Q: The target is the oxaloacetate decarboxylase alpha chain, or possibly one domain of it: MSNKVETLGPVIGAFLKYEATPLTRVAATAAKGTKAGTFVDAPLRDGKKLLALTDEDGGKVLVQPHNCVIDLSLVKAADVNAAASTGGNLEGLKKDGDPYGIVYQGTPQA

The starting binder is a nanobody, numbered sequentially rather than by an antibody scheme: EVQLVESGGGLVQAGGSLRLSCVASGIIIELNFMAWYRQPPGNERDWVATIHREHTFYADSVKGRFTVSRDNAKNTLYLQMNSLEPEDTATYYCWDGTNPIWGQGTLVTVSS

A model of the two together, with the target as the first chain:
Amino acid sequence: MSNKVETLGPVIGAFLKYEATPLTRVAATAAKGTKAGTFVDAPLRDGKKLLALTDEDGGKVLVQPHNCVIDLSLVKAADVNAAASTGGNLEGLKKDGDPYGIVYQGTPQA
Amino acid sequence: EVQLVESGGGLVQAGGSLRLSCVASGIIIELNFMAWYRQPPGNERDWVATIHREHTFYADSVKGRFTVSRDNAKNTLYLQMNSLEPEDTATYYCWDGTNPIWGQGTLVTVSS
């Protein structure tokens, strides 16, 4: 299985650098106008957020809740800090992802 | 029955090396998203390293010192730990994120 399944949506590859399988991607409810690279609530994780891999379409964005590597280099540091369930910082966000195999790497934008 | 059993922990001097093993039974780990975590005394469990297929990823604190690997014939995950520091003292856990399943842990103590 290749690390990347996407044919065309250019923004998924900007954030999702590796995943064990695309079969665990899910559509998550998102407000109209939500942009890829921002964090959304995930129905499977009370109080913890996931990175939107796509712009909102039809009230949904695509997320990868399991076993992936997310590059934060195009994500705003303020959004990382706000998304962390504890600590208000990158380390708190990393701890949110660890139980689900979500590895956050890269330096968020100031 | 599905189990992950870690071994290889022990007491080692700072600057030393250890290799941890995690033997899996009841599952085949070759294609699974596998990781090592560690829990320092009195602290939360922290991610150390991940391997899936030929891809490896490391926490910044261990990058360059630790190497995760897998022997598919033995159905075993390894963590080679070099240049150990007292801050590496922790119980190390093997994790299979595909199932998911935790091992029982193996204690590593690094002394000055």

Where do they meet?

A: The target offers strand residues Tyr18, Val69 and Val103, loop residues Ala20, Asn67 and Gly101, and a helical stretch including Asp98, Pro99 and Tyr100. The nanobody meets them with its three CDR loops and framework residues Tyr37 and Trp47. All structures and outcomes here are computed predictions, with no binding measurements behind them.

Q: The first candidate has leucine in place of Phe33, a CDR1 residue resting against the target's Tyr18, Ala20 and Asn67. How does it fare?

A: It scores below the starting design, which remains the baseline. No reliable binding pose emerges. Leucine is hydrophobic too, but may lack the broad, flat face needed to span those residues.

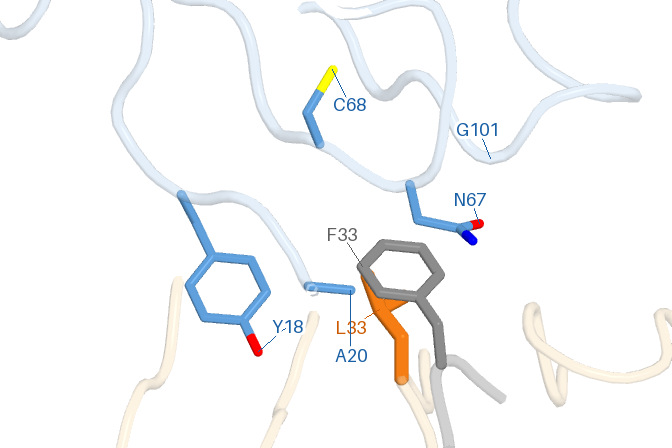
Leucine in place of Phe33 near the target's Tyr18, Ala20 and Asn67, with the old side chain gray, the new one orange and target residues blue. Only one of the repeated predictions is pictured each time, with dashes for its possible hydrogen bonds; some don't hold up in repeat predictions, and the text doesn't count them.

Q: What about leucine in place of Phe57, which lies in CDR2 against the target's Tyr18 and Val69?

A: Predicted affinity decreases, and the binder's placement becomes uncertain. A ring may cover this hydrophobic patch better than a short, branched chain.

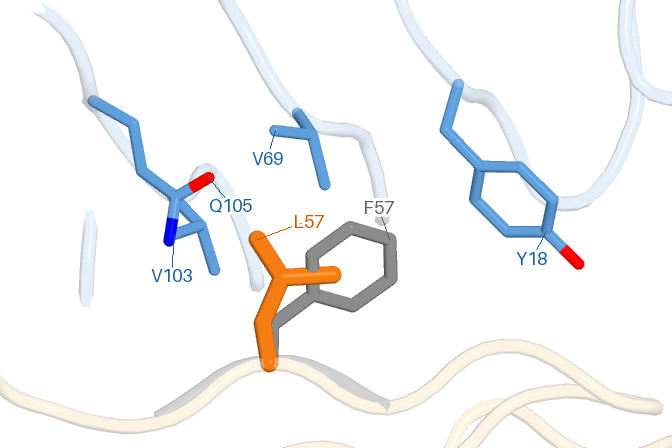
Leucine in place of Phe57, overlaid on the baseline pose near the target's Tyr18 and Val69.

Q: Suppose serine goes in place of Phe33, leucine in place of Arg53 and threonine in place of Gly97. Arg53 in CDR2 grazes the target's Tyr18, while the backbone of Gly97 in CDR3 hydrogen-bonds to its Asn67.

A: The combination is predicted to be damaging and has no dependable pose. Losing the ring at 33 could be enough, though the effects cannot be separated.

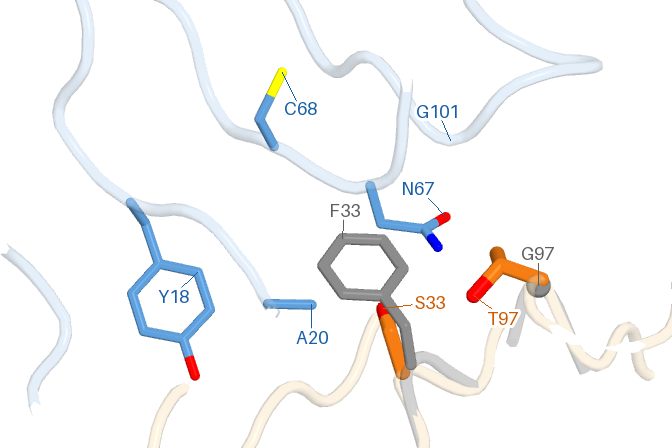
Serine in place of Phe33 and threonine in place of Gly97, overlaid on the baseline pose near the target's Tyr18, Ala20 and Asn67.

Q: And methionine in place of Phe33, against the same three target residues?

A: It scores below the baseline, without a settled pose. Since neither a flexible nor a branched hydrophobic chain suffices, the ring's shape probably matters.

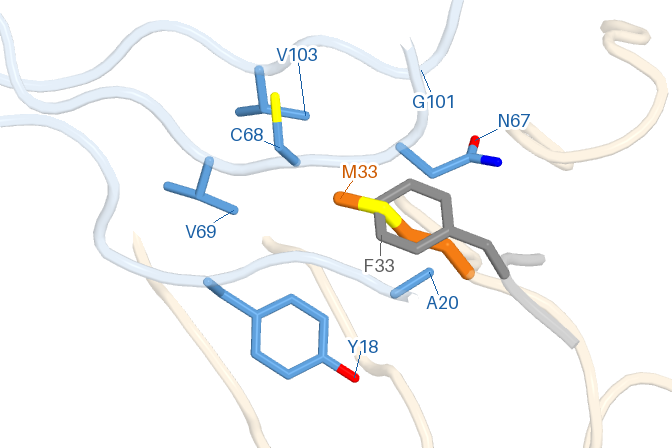
Methionine in place of Phe33 near the target's Tyr18, Ala20 and Asn67.

Q: Next come threonine in place of Ile28 in CDR1 and arginine in place of Pro100 in CDR3. Neither original residue consistently touches the target.

A: Predicted affinity increases, making this the baseline. Thr28 stays clear, but Arg100 hydrogen-bonds to the backbone of the target's Pro99 and lies against its Tyr100. The binder's Arg45 gains a backbone hydrogen bond to the target's Lys95, while Trp95 loses contact with the target's Gly101 and Gly97 loses its bond to Asn67. Arginine's reach and hydrogen-bond donors plausibly help, although it is not tried alone.

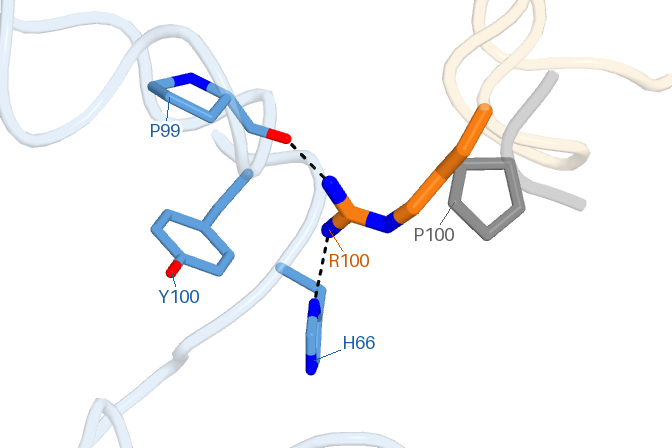
Arginine in place of Pro100 near the target's His66, Pro99 and Tyr100.

Q: Consider phenylalanine in place of His52, proline in place of His55 and lysine in place of Arg100. In CDR2, His52 hydrogen-bonds to the target's Tyr18 through backbone and side chain and touches Ala20, and His55 leans on Tyr18. Arg100 has its contacts with Pro99 and Tyr100.

A: This candidate scores far below the baseline, and its pose is unresolved. Phenylalanine cannot supply histidine's side-chain hydrogen bond, and proline may distort the loop.

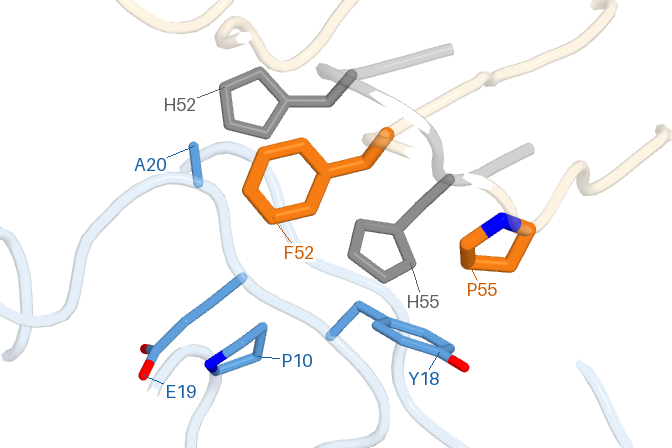
Phenylalanine in place of His52 and proline in place of His55 near the target's Tyr18 and Ala20.

Q: How about asparagine in place of Phe33, tryptophan in place of His52 and threonine in place of Phe57? All three originals touch the target's Tyr18, and Phe57 now reaches Lys17 as well as Val69.

A: Predicted affinity decreases sharply, with no trustworthy pose. Two hydrophobic rings give way to small polar groups, and tryptophan may crowd position 52.

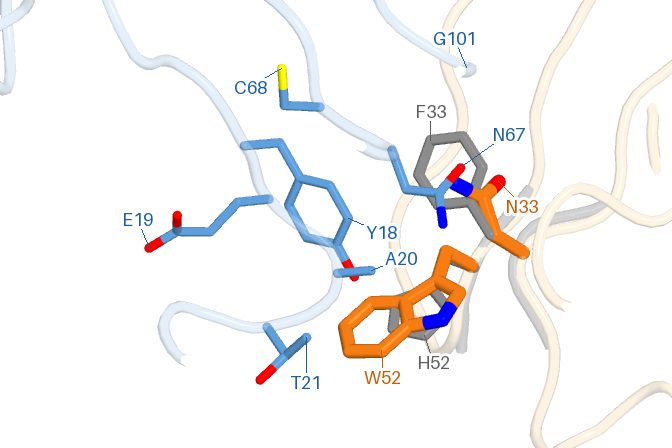
Asparagine in place of Phe33 and tryptophan in place of His52, overlaid on the baseline pose near the target's Tyr18, Ala20 and Asn67.

Q: What does leucine in place of Phe57 do on this baseline, where the ring meets the target's Lys17, Tyr18 and Val69?

A: It is predicted to be very damaging, leaving the pose uncertain. The added CDR3 contacts apparently cannot compensate for the ring.

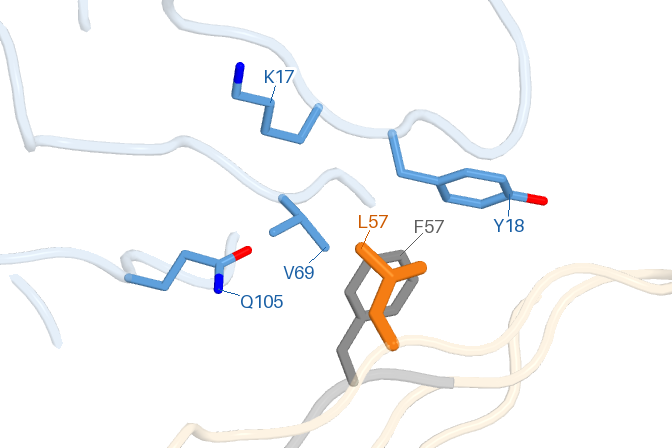
Leucine in place of Phe57 near the target's Lys17, Tyr18 and Val69.

Q: Take tyrosine in place of Leu31, arginine in place of His52 and lysine in place of His55. Leu31 in CDR1 has no lasting contact, while both histidines engage the target's Tyr18.

A: The result scores far below the baseline and has no clear pose. Long, charged chains may fit poorly where compact rings sit, but no single substitution can be blamed.

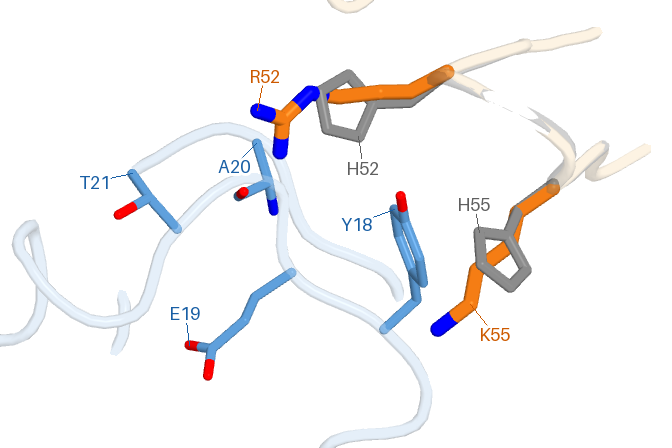
Arginine in place of His52 and lysine in place of His55, overlaid on the baseline pose near the target's Tyr18 and Ala20.

Q: Another candidate has threonine in place of Tyr58, glutamine in place of Gly97 and valine in place of Arg100. The backbone of Tyr58 in CDR2 bonds to the target's Gln105, Gly97 brushes Asn67, and Arg100 meets Pro99 and Tyr100.

A: Predicted affinity decreases greatly, and no convincing pose appears. Valine lacks arginine's reach, and glutamine may not fit in glycine's space.

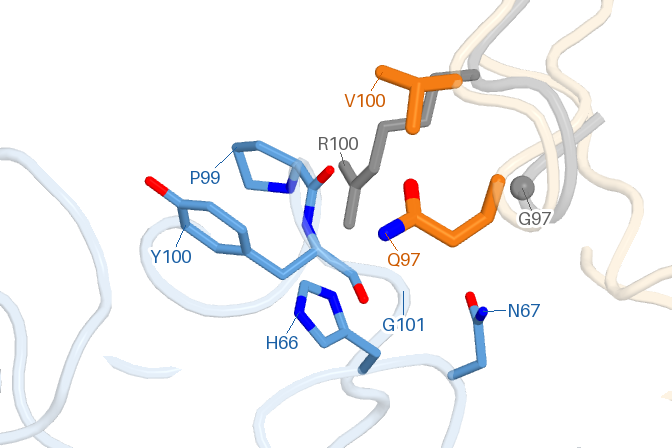
Glutamine in place of Gly97 and valine in place of Arg100 near the target's Asn67, Pro99 and Tyr100.

Q: What happens with asparagine in place of Thr98, a CDR3 residue that only skims the target's Asn67?

A: It is predicted to be highly advantageous and becomes the baseline. Asn98 itself makes just glancing contact, but neighbouring Gly97 regains its backbone hydrogen bond to Asn67. Asparagine accommodates turn conformations more readily than threonine, so it may help by shaping the loop.

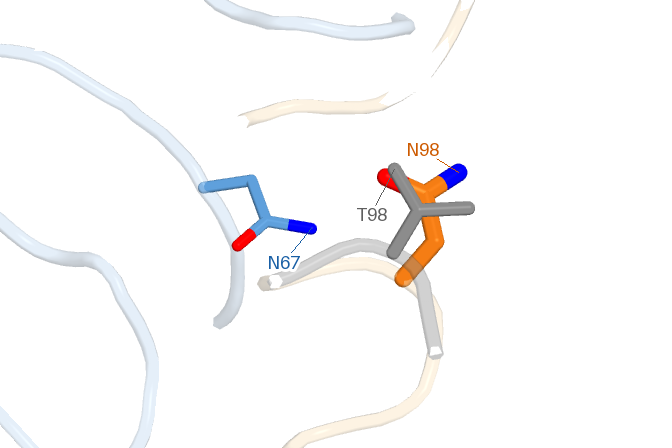
Asparagine in place of Thr98 beside the target's Asn67.

Q: Now take leucine in place of Phe33 with asparagine in place of Arg100. Phe33 here touches the target's Tyr18, Ala20, Asn67 and Gly101, and Arg100 still meets Pro99 and Tyr100.

A: The pair scores far below the baseline, with the pose in doubt. That fits the earlier results at 33, and asparagine may also be too short at 100.

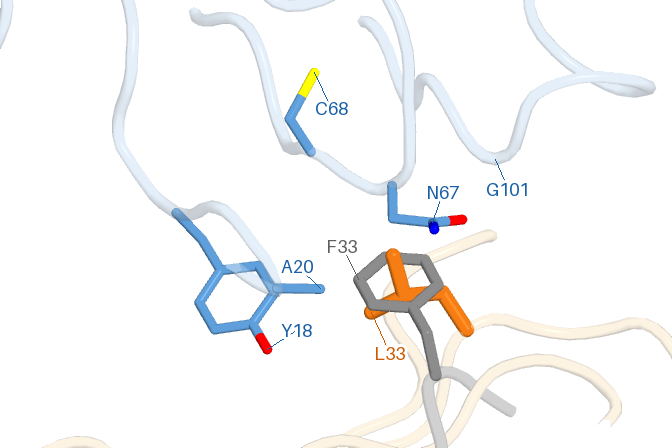
Leucine in place of Phe33 near the target's Tyr18, Ala20, Asn67 and Gly101.

Q: With Asn98 present, what about leucine in place of Phe57, which contacts the target's Tyr18 and Val69?

A: Predicted affinity decreases steeply. This time there is a pose to read: Leu57 keeps Tyr18 but loses Val69, and the binder's Tyr58 loses its backbone bond to Gln105. The ring seems to bridge the patch and steady the adjoining backbone.

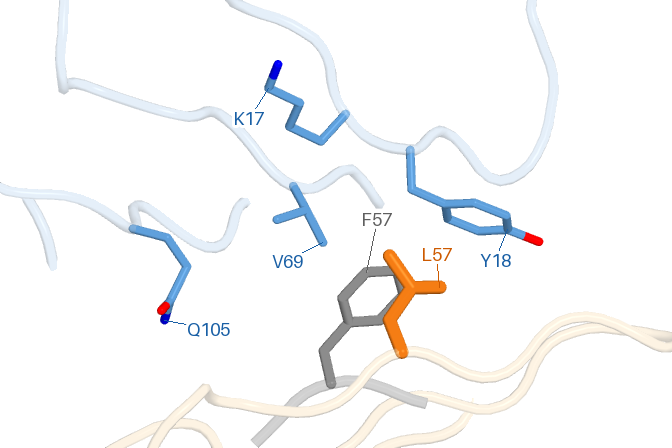
Leucine in place of Phe57 near the target's Tyr18, Val69 and Gln105.

Q: And tyrosine in place of His52, which bonds to the target's Tyr18, with proline in place of Arg100, which bonds to its Pro99?

A: Together they are predicted to be severely damaging, yielding no reliable pose. Tyrosine may be too long to copy histidine's hydrogen bond, and proline gives up arginine's.

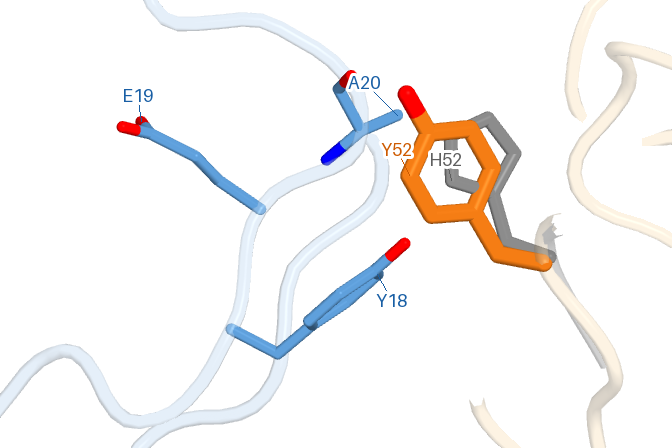
Tyrosine in place of His52, overlaid on the baseline pose near the target's Tyr18 and Ala20.

Q: Suppose valine goes in place of Ile29, arginine in place of His55 and threonine in place of Asn99. Only His55 steadily touches the target, at Tyr18.

A: This scores above the baseline and replaces it. Arg55 also rests on Tyr18, while Val29 in CDR1 and Thr99 in CDR3 make no regular contact. Arginine can stack on aromatic rings, but the unchanged contacts do not explain the gain.

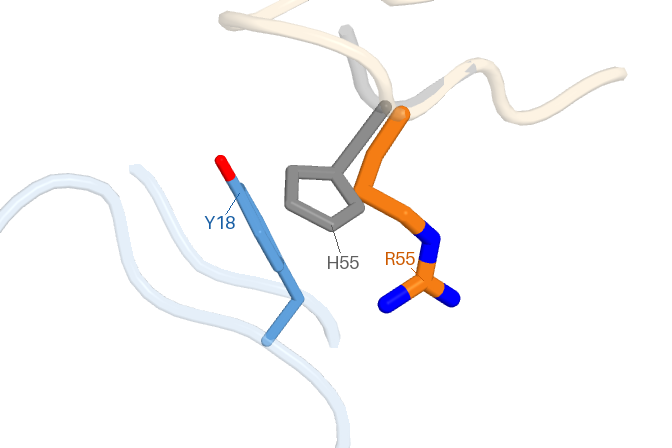
Arginine in place of His55 beside the target's Tyr18.

Q: What of tryptophan in place of Arg55 and tyrosine in place of Phe57? Both originals lie on the target's Tyr18, and Phe57 also on Val69.

A: Predicted affinity decreases substantially. The new rings keep those contacts, yet His52 loses its backbone hydrogen bond to Tyr18. Added bulk from either substitution may displace CDR2.

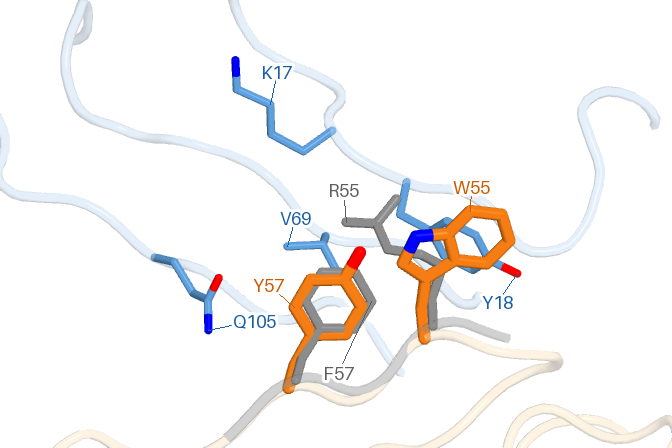
Tryptophan in place of Arg55 and tyrosine in place of Phe57 near the target's Tyr18 and Val69.

Q: Which design comes out best overall?

A: The one carrying Thr28, Val29, Arg55, Asn98, Thr99 and Arg100. It scores far above the start, with a confidently predicted interface: EVQLVESGGGLVQAGGSLRLSCVASGITVELNFMAWYRQPPGNERDWVATIHRERTFYADSVKGRFTVSRDNAKNTLYLQMNSLEPEDTATYYCWDGNTRIWGQGTLVTVSS

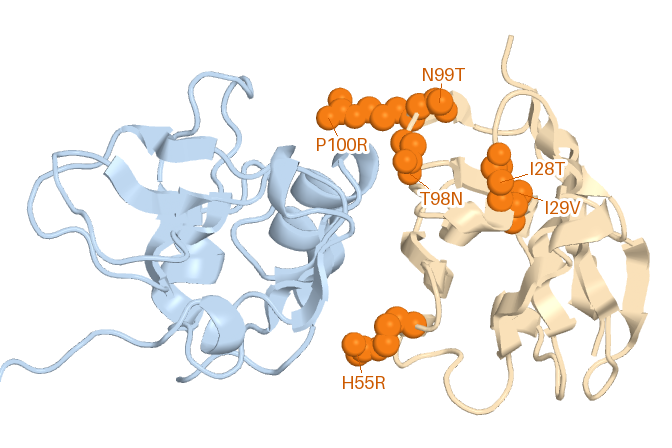
The final complex, with the target pale blue, the binder pale orange and side chains that differ from the start as orange spheres.

Q: What does this target want from a binder?

A: The predictions favor a close fit around the target's Tyr18: phenylalanine at binder position 33 reaching Ala20 and Asn67, phenylalanine at 57 reaching Val69, and a compact, hydrogen-bonding histidine at 52, though that residue is only varied in combination. Histidine or arginine can serve at 55.

In CDR3, they favor asparagine at 98 beside Gly97, whose backbone bonds to the target's Asn67. Arg100 ends up against the target's Tyr100, without its earlier bond to Pro99. The binder's Tyr37, Glu44, Trp47, Tyr58 and Trp95 complete the interface, meeting the target's Asp98, Lys95, Val103, Gln105 and Tyr100 respectively.

They disfavor non-aromatic side chains at 33 or 57 and, less certainly, replacing His52 or enlarging 55 and 57 together.